Side-chain recognition of TsaE by a helical minibinder

The target was the tRNA threonylcarbamoyladenosine biosynthesis protein TsaE from a Planctomycetota bacterium.

Target sequence: MNDVSVETASPEATEGIASRLARALDAGDRILLHGDLGGGKTTFVRGLLRGLDHPDPREVASPTFAIHHRYVGGRLPVDHLDLYRLDPGPALSLQGILDPLDDPDSVTAVEWPERLDGLPSNLALEVHLRRDTHRELHRRLHLVFVGARGERLRDVWSAAAGKDTPS

Starting binder: QLSSEERNFFYQFQINIELYLKFMRAVREYLEEHGDDEDPERRERIRRQAEFFTQQFQQLLEEFLEFLERLRRRRRRQ

Computed backbone of the complex, before any changes:
Amino acid sequence: MNDVSVETASPEATEGIASRLARALDAGDRILLHGDLGGGKTTFVRGLLRGLDHPDPREVASPTFAIHHRYVGGRLPVDHLDLYRLDPGPALSLQGILDPLDDPDSVTAVEWPERLDGLPSNLALEVHLRRDTHRELHRRLHLVFVGARGERLRDVWSAAAGKDTPS
Amino acid sequence: QLSSEERNFFYQFQINIELYLKFMRAVREYLEEHGDDEDPERRERIRRQAEFFTQQFQQLLEEFLEFLERLRRRRRRQ
Repeated sequence: MNDVSVETASPEATEGIASRLARALDAGDRILLHGDLGGGKTTFVRGLLRGLDHPDPREVASPTFAIHHRYVGGRLPVDHLDLYRLDPGPALSLQGILDPLDDPDSVTAVEWPERLDGLPSNLALEVHLRRDTHRELHRRLHLVFVGARGERLRDVWSAAAGKDTPS
Repeated sequence: QLSSEERNFFYQFQINIELYLKFMRAVREYLEEHGDDEDPERRERIRRQAEFFTQQFQQLLEEFLEFLERLRRRRRRQ
């Protein structure tokens, strides 16, 4: 009902899904990315950045040990948090560390959100990404649209998918 | 004069240094407010996480120093 499953055959297709959704993003939207290493989370973030008219992050210098990347210059600022480097289980509320989740002006994308102590406010989308065991470039995306913000994203996604096939 | 790539590296570095410092402050405040008393498993998890963050912070600083050395070498050739 508020979720959709889609399979992609390449990283470019995964980026395409994210890019299409990104055109409907508003300031303050929060996105959680679930999945194991190599599941496509960072590919999805690249698609979000492209759909918001940011440069490709692979073409800029960034510290390897960064937890937080901030992208400016596109339609909306993007804060990308990669919590992989934190130990499992929240030991603190991580307040202050997670200030981007409170920023009303940016979109925030979080990888490894199980490190969070609770769900963020203004959550719009949870994305669950899995590799296909037999087809290494294939990914299965399960999109969970959350609250009013998520319903807006779902409506845009559904309208584009359904309206291009009149006969 | 810094290139756009060099400016981006400093910008991301600054953000992450501030993030690590905020975390270390939060750990200190938690340990001061919650003595050695009620939840020893939580305190131990926080201590281990602080040690891990300190290691990550040191790695980030080392990466910054390497970046500065590469920048210095490039400037000398120009």

All structures were modelled, and every effect on binding came from a calculated interface score rather than an experiment.

The first variant was E5A+Q12N+Q49D+F52M. Binder E5 grazed the target, Q12 hydrogen-bonded to the backbone of target R70, and Q49 and F52 lay against target A91 and R85, respectively. Predicted binding was essentially unchanged, and the starting design remained the current lead. N12 kept the backbone bond and added one to target H69, a gain perhaps offset by M52 leaving the interface and D49 sitting near the like charge of target D87.

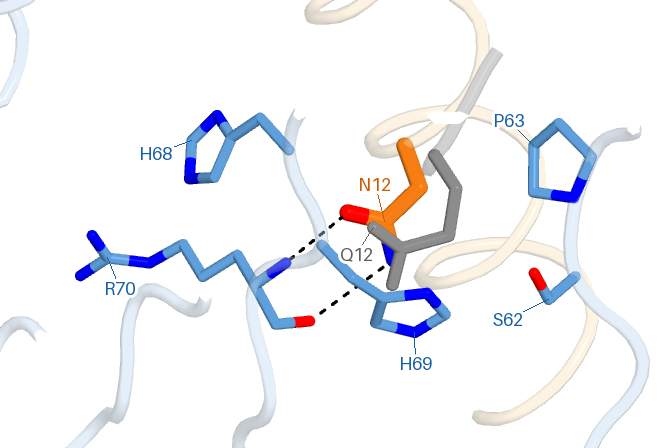
Q12N is shown near target P63, H69 and R70, with the old side chain gray, the new one orange and target residues blue. These views use one predicted model apiece and draw its polar contacts as dashes; the discussion ignores those that don't recur across predictions.

In N16M+F23V+R45Y+F52Y, the original N16 bonded to the backbone of target I67 and H68, while F23, R45 and F52 met target L94, P90 (faintly) and R85. The variant was a far poorer predicted binder, with no reliable pose. Methionine cannot reproduce an amide's hydrogen bonds, a plausible but unisolated cause.

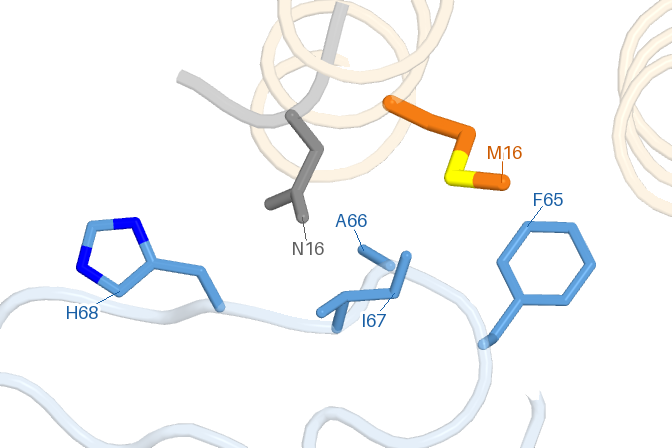
N16M is shown with target F65, A66, I67 and H68.

G35A+Q56E+E66R changed two residues without steady target contacts, along with Q56, which hydrogen-bonded to target R85. The combination was expected to reduce affinity. E56 formed a salt bridge with R85 and the other two stayed off the target, so the contacts did not explain the decline.

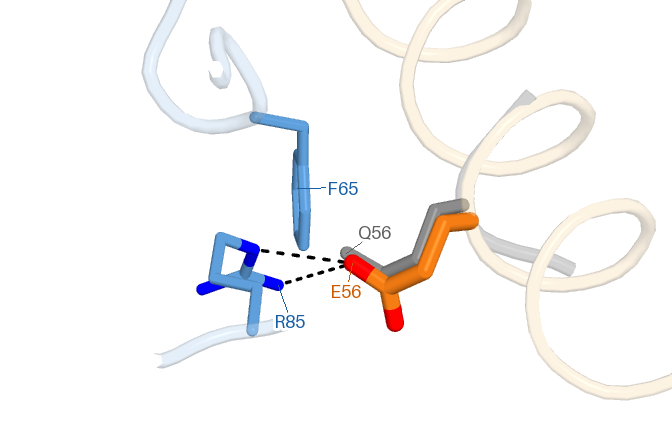
Q56E is shown with target F65 and R85.

Next came N8W+F9L+F13K+I46H. Binder N8 bonded to the backbone of target A61, F9 covered target A61 to P63, F13 brushed P63, and I46 had no steady partner. Predicted binding was sharply reduced, and no dependable pose emerged. Removing two aromatic rings beside this loop may have contributed.

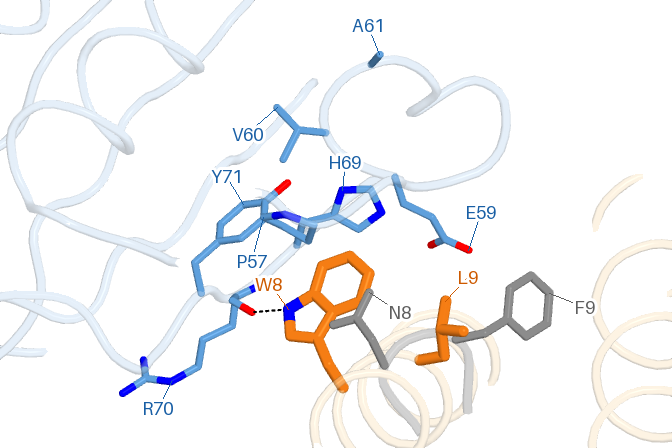
N8W and F9L are shown with target residues including V60, A61 and H69.

F13N alone replaced the ring that lightly touched target P63. It was predicted to be very harmful, leaving the binder's placement uncertain. So slight a contact hardly accounted for this. The ring may have supported the binder's own structure, or asparagine may have suited the helix poorly.

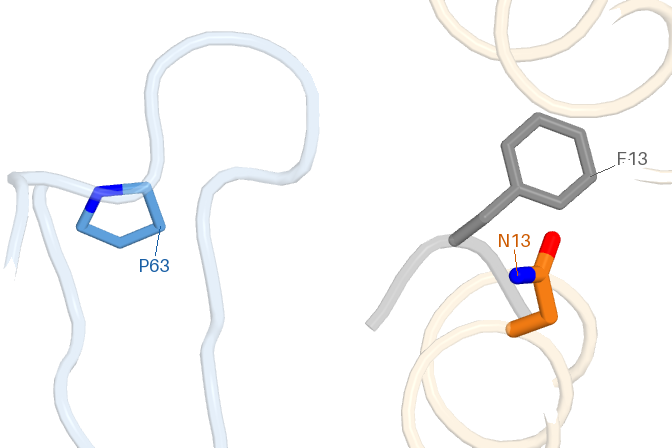
F13N is shown with target P63.

Q12L+F23T+I46R+Q49Y altered the binder's hydrogen bond to target R70, its contacts with target L94 and A91, and the unengaged I46. This variant was far inferior by the score and had no trustworthy pose. Leucine could not supply the bond and threonine offered less hydrophobic surface, though neither was tested alone.

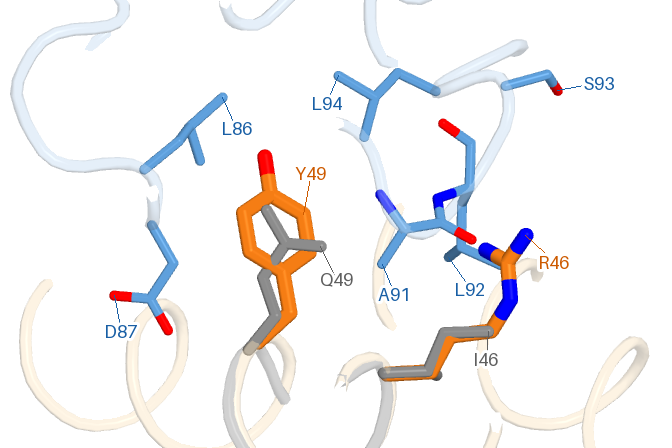
Q49Y and I46R, overlaid on the earlier design's pose, are shown near target L86, D87, A91 and L92.

F23L changed only the ring resting on target L94. Predicted binding was improved, and this variant became the current lead. L23 lay against target I97, binder L19 shifted from I97 to L98, and binder Y30 reached target A91. The smaller, more flexible side chain probably let the helix settle better on this hydrophobic patch.

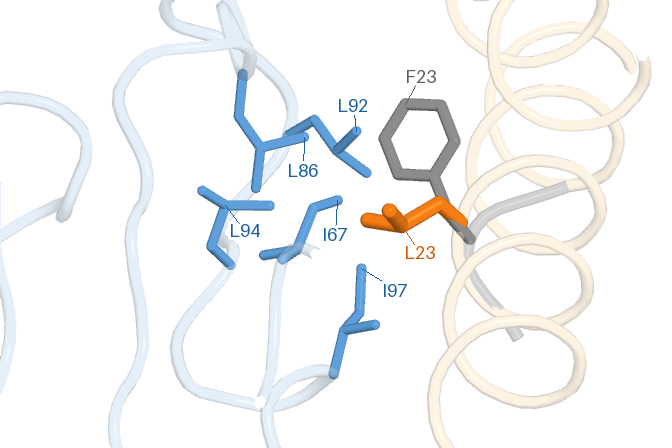
F23L is shown with target I67, L86, L92, L94 and I97.

I15V+N16R+L19Q+E63G involved binder I15 against target H68, N16 bonded to the adjoining backbone, L19 against target I67 and L98, and E63 bonded to target T64. A large loss of affinity was expected, and the model found no convincing pose. Polar anchors and hydrophobic cover changed together, so the cause could not be assigned.

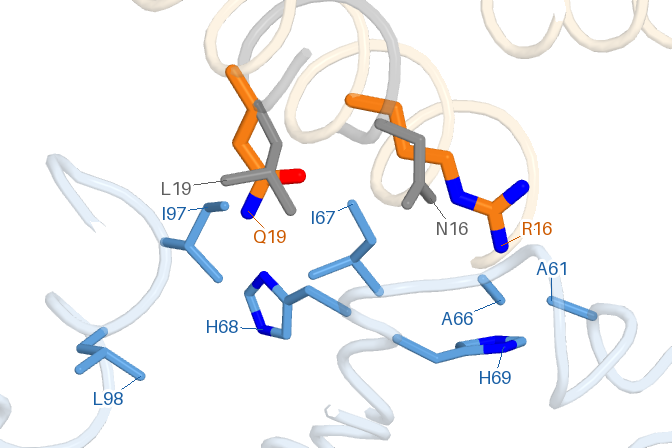
N16R and L19Q are shown near target I67, H68, I97 and L98.

L23I exchanged the leucine touching target I97 for its isomer. The result was a poorer predicted binder. I23 still met I97, but binder L19 returned from target L98 to I97, and N16 no longer nestled against target H68. Branching next to the backbone may have disturbed the fit, suggesting that shape mattered as well as hydrophobicity.

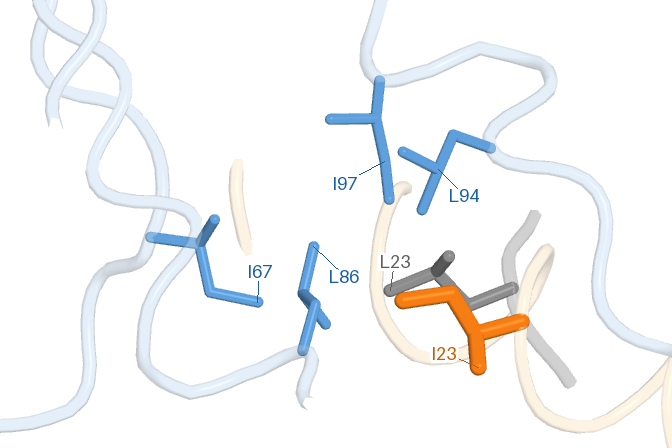
L23I is shown with target I67, L86, L94 and I97.

Before Y11P+N16F+K22M+F53M, binder Y11 rested on target R70, N16 held the target backbone, K22 paired with target D99, and F53 contacted target L86 and L92. The set was predicted to be severely harmful and gave no credible pose. Proline could have distorted the first helix, while F16 and M22 could not maintain the polar interactions.

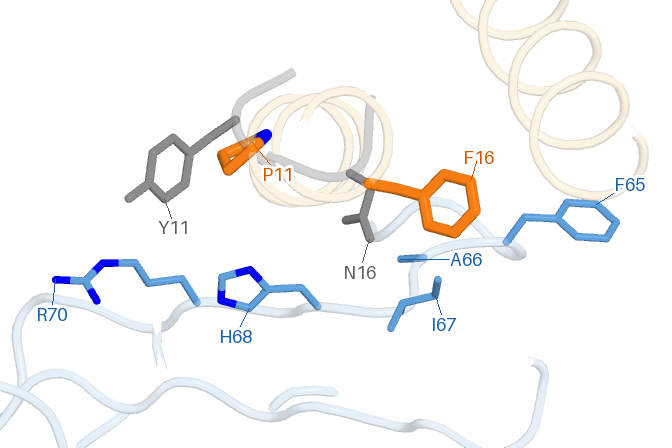
N16F and Y11P, overlaid on the earlier design's pose, are shown near target I67, H68 and R70.

In E5K+Y20H+R42H, the outgoing E5 and R42 only skimmed the target, whereas Y20 lay on target I67 and bonded to the backbone of target F65. Predicted binding was greatly reduced. H20 kept the I67 contact but lost the bond, and binder L19 lost target L98. Histidine was probably too short to stand in for the tyrosine hydroxyl, although the other mutations may have contributed.

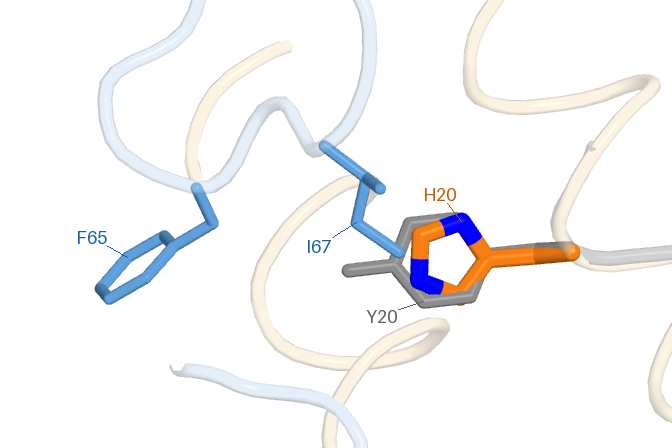
Y20H is shown with target F65 and I67.

Y30F+Q49A+F53E+E63V affected binder Y30 on target A91, Q49 bonded to the backbone of target D87, F53 on target L86 and L92, and E63 bonded to target T64. By the score it was markedly inferior, with no well-defined pose. Placing a charge against leucines and removing hydrogen-bonding groups were both plausible causes.

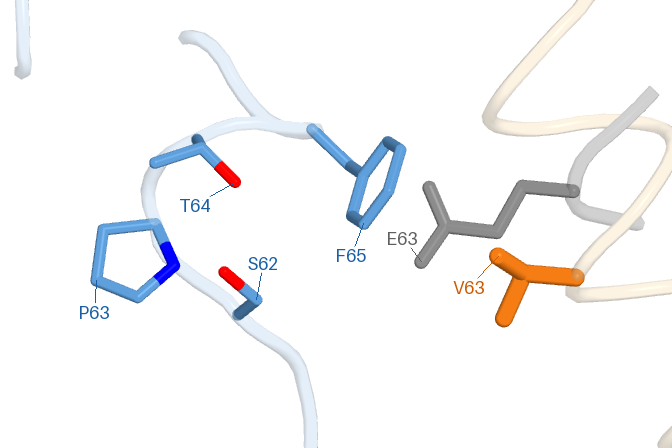
E63V is shown with target S62, P63, T64 and F65.

Y11M+Q12N+F13Y+A50L changed Y11 and Q12, both at target R70, F13, now resting on target P63, and A50, which lacked a steady contact. The variant was expected to enhance affinity and became the current lead. M11 reached target V72 as well as R70, N12 preserved the backbone bond, and Y13 kept a ring on P63. L50 stayed off the target, but binder I15 gained target R70 and L23 gained target L92. Broader packing may explain the gain, though no single mutation could be credited.

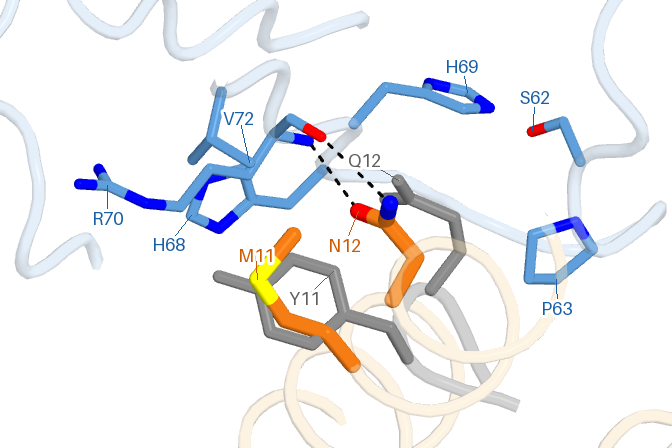
Q12N and Y11M are shown near target P63, R70 and V72.

E5A was then tested alone, removing a glutamate that grazed target E59. It was predicted to be harmless, and the current lead was retained. A5 made no steady contact, consistent with a peripheral position.

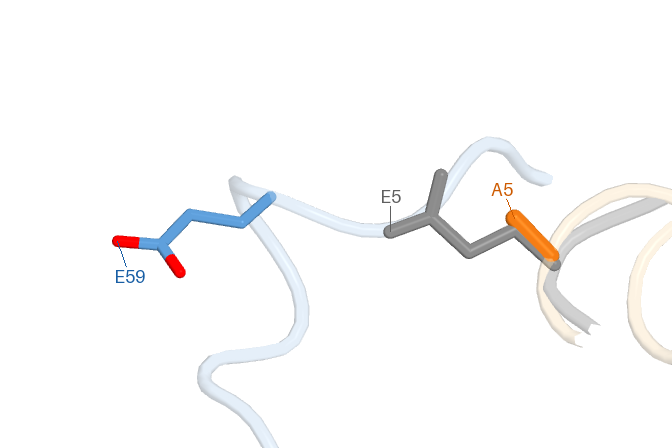
E5A is shown with target E59.

In E41A+Q56E+Q59V, the original E41 had no steady partner, Q56 brushed target F65, and Q59 leaned on that ring. This variant was superior by the score and took over as the current lead. A41 remained off the target, E56 met F65 and formed a salt bridge with target R85, and V59 contacted target T64 and F65. Charge pairing and nonpolar cover probably suited this loop, but Q56E had also appeared in a poorer variant, so the bridge alone did not guarantee a gain.

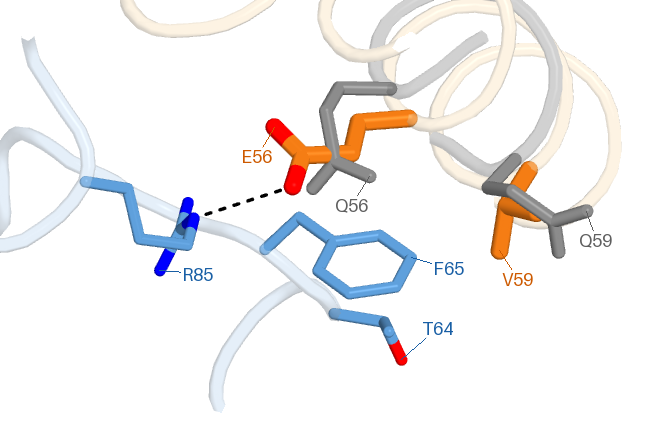
Q56E and Q59V are shown with target T64, F65 and R85.

N12F+Q49L+E63K replaced N12 and E63, hydrogen-bonded to target R70 and T64, and Q49, loosely beside target R85 to D87 and L92. It was a much poorer predicted binder. The pose shifted: F12 lay among target V60, F65, A66 and H69, K63 met F65, L49 lost contact, and binder F9 left target A61 to P63. New bonds from binder E56 apparently could not make up for the lost anchors.

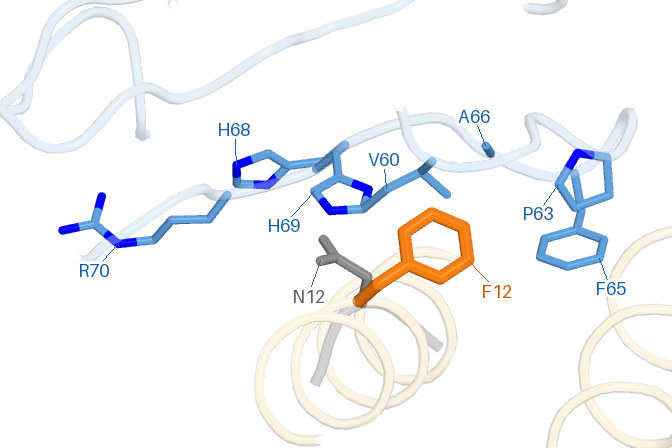
N12F is shown near target V60, F65, A66, H69 and R70.

E5A was also applied to this current lead, in which E5 had no steady target contact. Predicted binding was reduced, and the mutation was not kept. A5 grazed target V60, while binder I15 lost target R70 and F53 lost target L92, despite new contacts elsewhere. The local contacts did not explain why a previously neutral mutation behaved differently here.

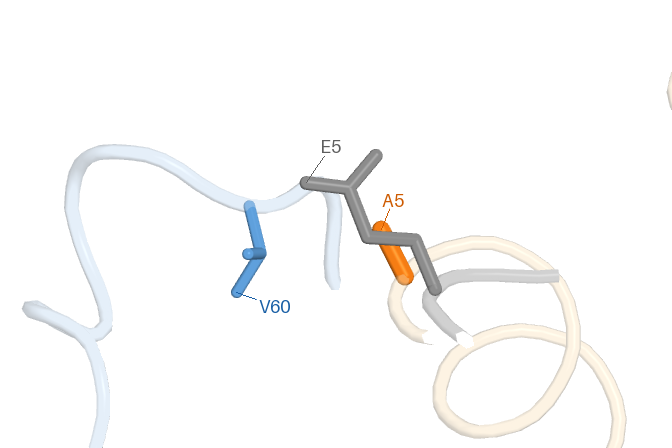
E5A is shown with target V60.

The best design, a far better predicted binder than the start and one with a confidently modelled interface, carried Y11M+Q12N+F13Y+F23L+E41A+A50L+Q56E+Q59V.

Final binder: QLSSEERNFFMNYQINIELYLKLMRAVREYLEEHGDDEDPARRERIRRQLEFFTQEFQVLLEEFLEFLERLRRRRRRQ

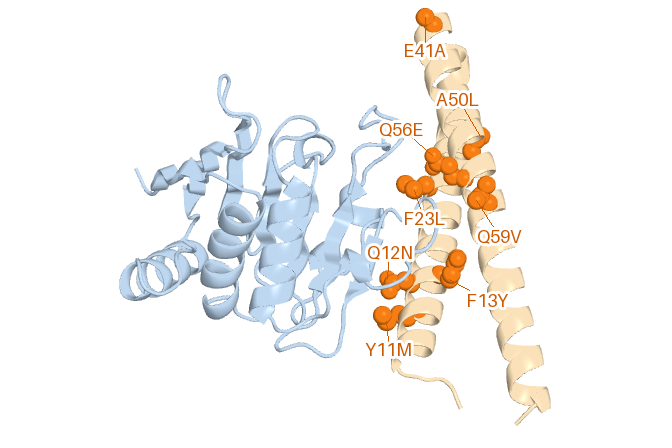
The final complex is shown with the target pale blue, the binder pale orange and side chains that differ from the start as orange spheres.

The predictions favored a binder that satisfied the target's exposed backbone from T64 to R70. That meant amides at binder positions 12 and 16, tyrosine at 20 for the F65 backbone, and glutamate at 63 for T64. They also favored aromatic rings at binder 9 and 13 beside target P63, and nonpolar cover from M11 and I15 near target R70 and from V59 on target F65. Binder L19, L23 and F53 covered the hydrophobic patch of target I67, L86, L92 and I97, with leucine preferred to phenylalanine or isoleucine at 23. Binder K22 and E56 complemented the charges of target D99 and R85.

The changes to avoid, by these predictions, were asparagine at binder 13, isoleucine at 23, and combinations that stripped the backbone-binding groups or put polar residues on the hydrophobic patch. Only positions 13 and 23 showed such preferences through single mutations; the rest were inferred from contacts and grouped changes.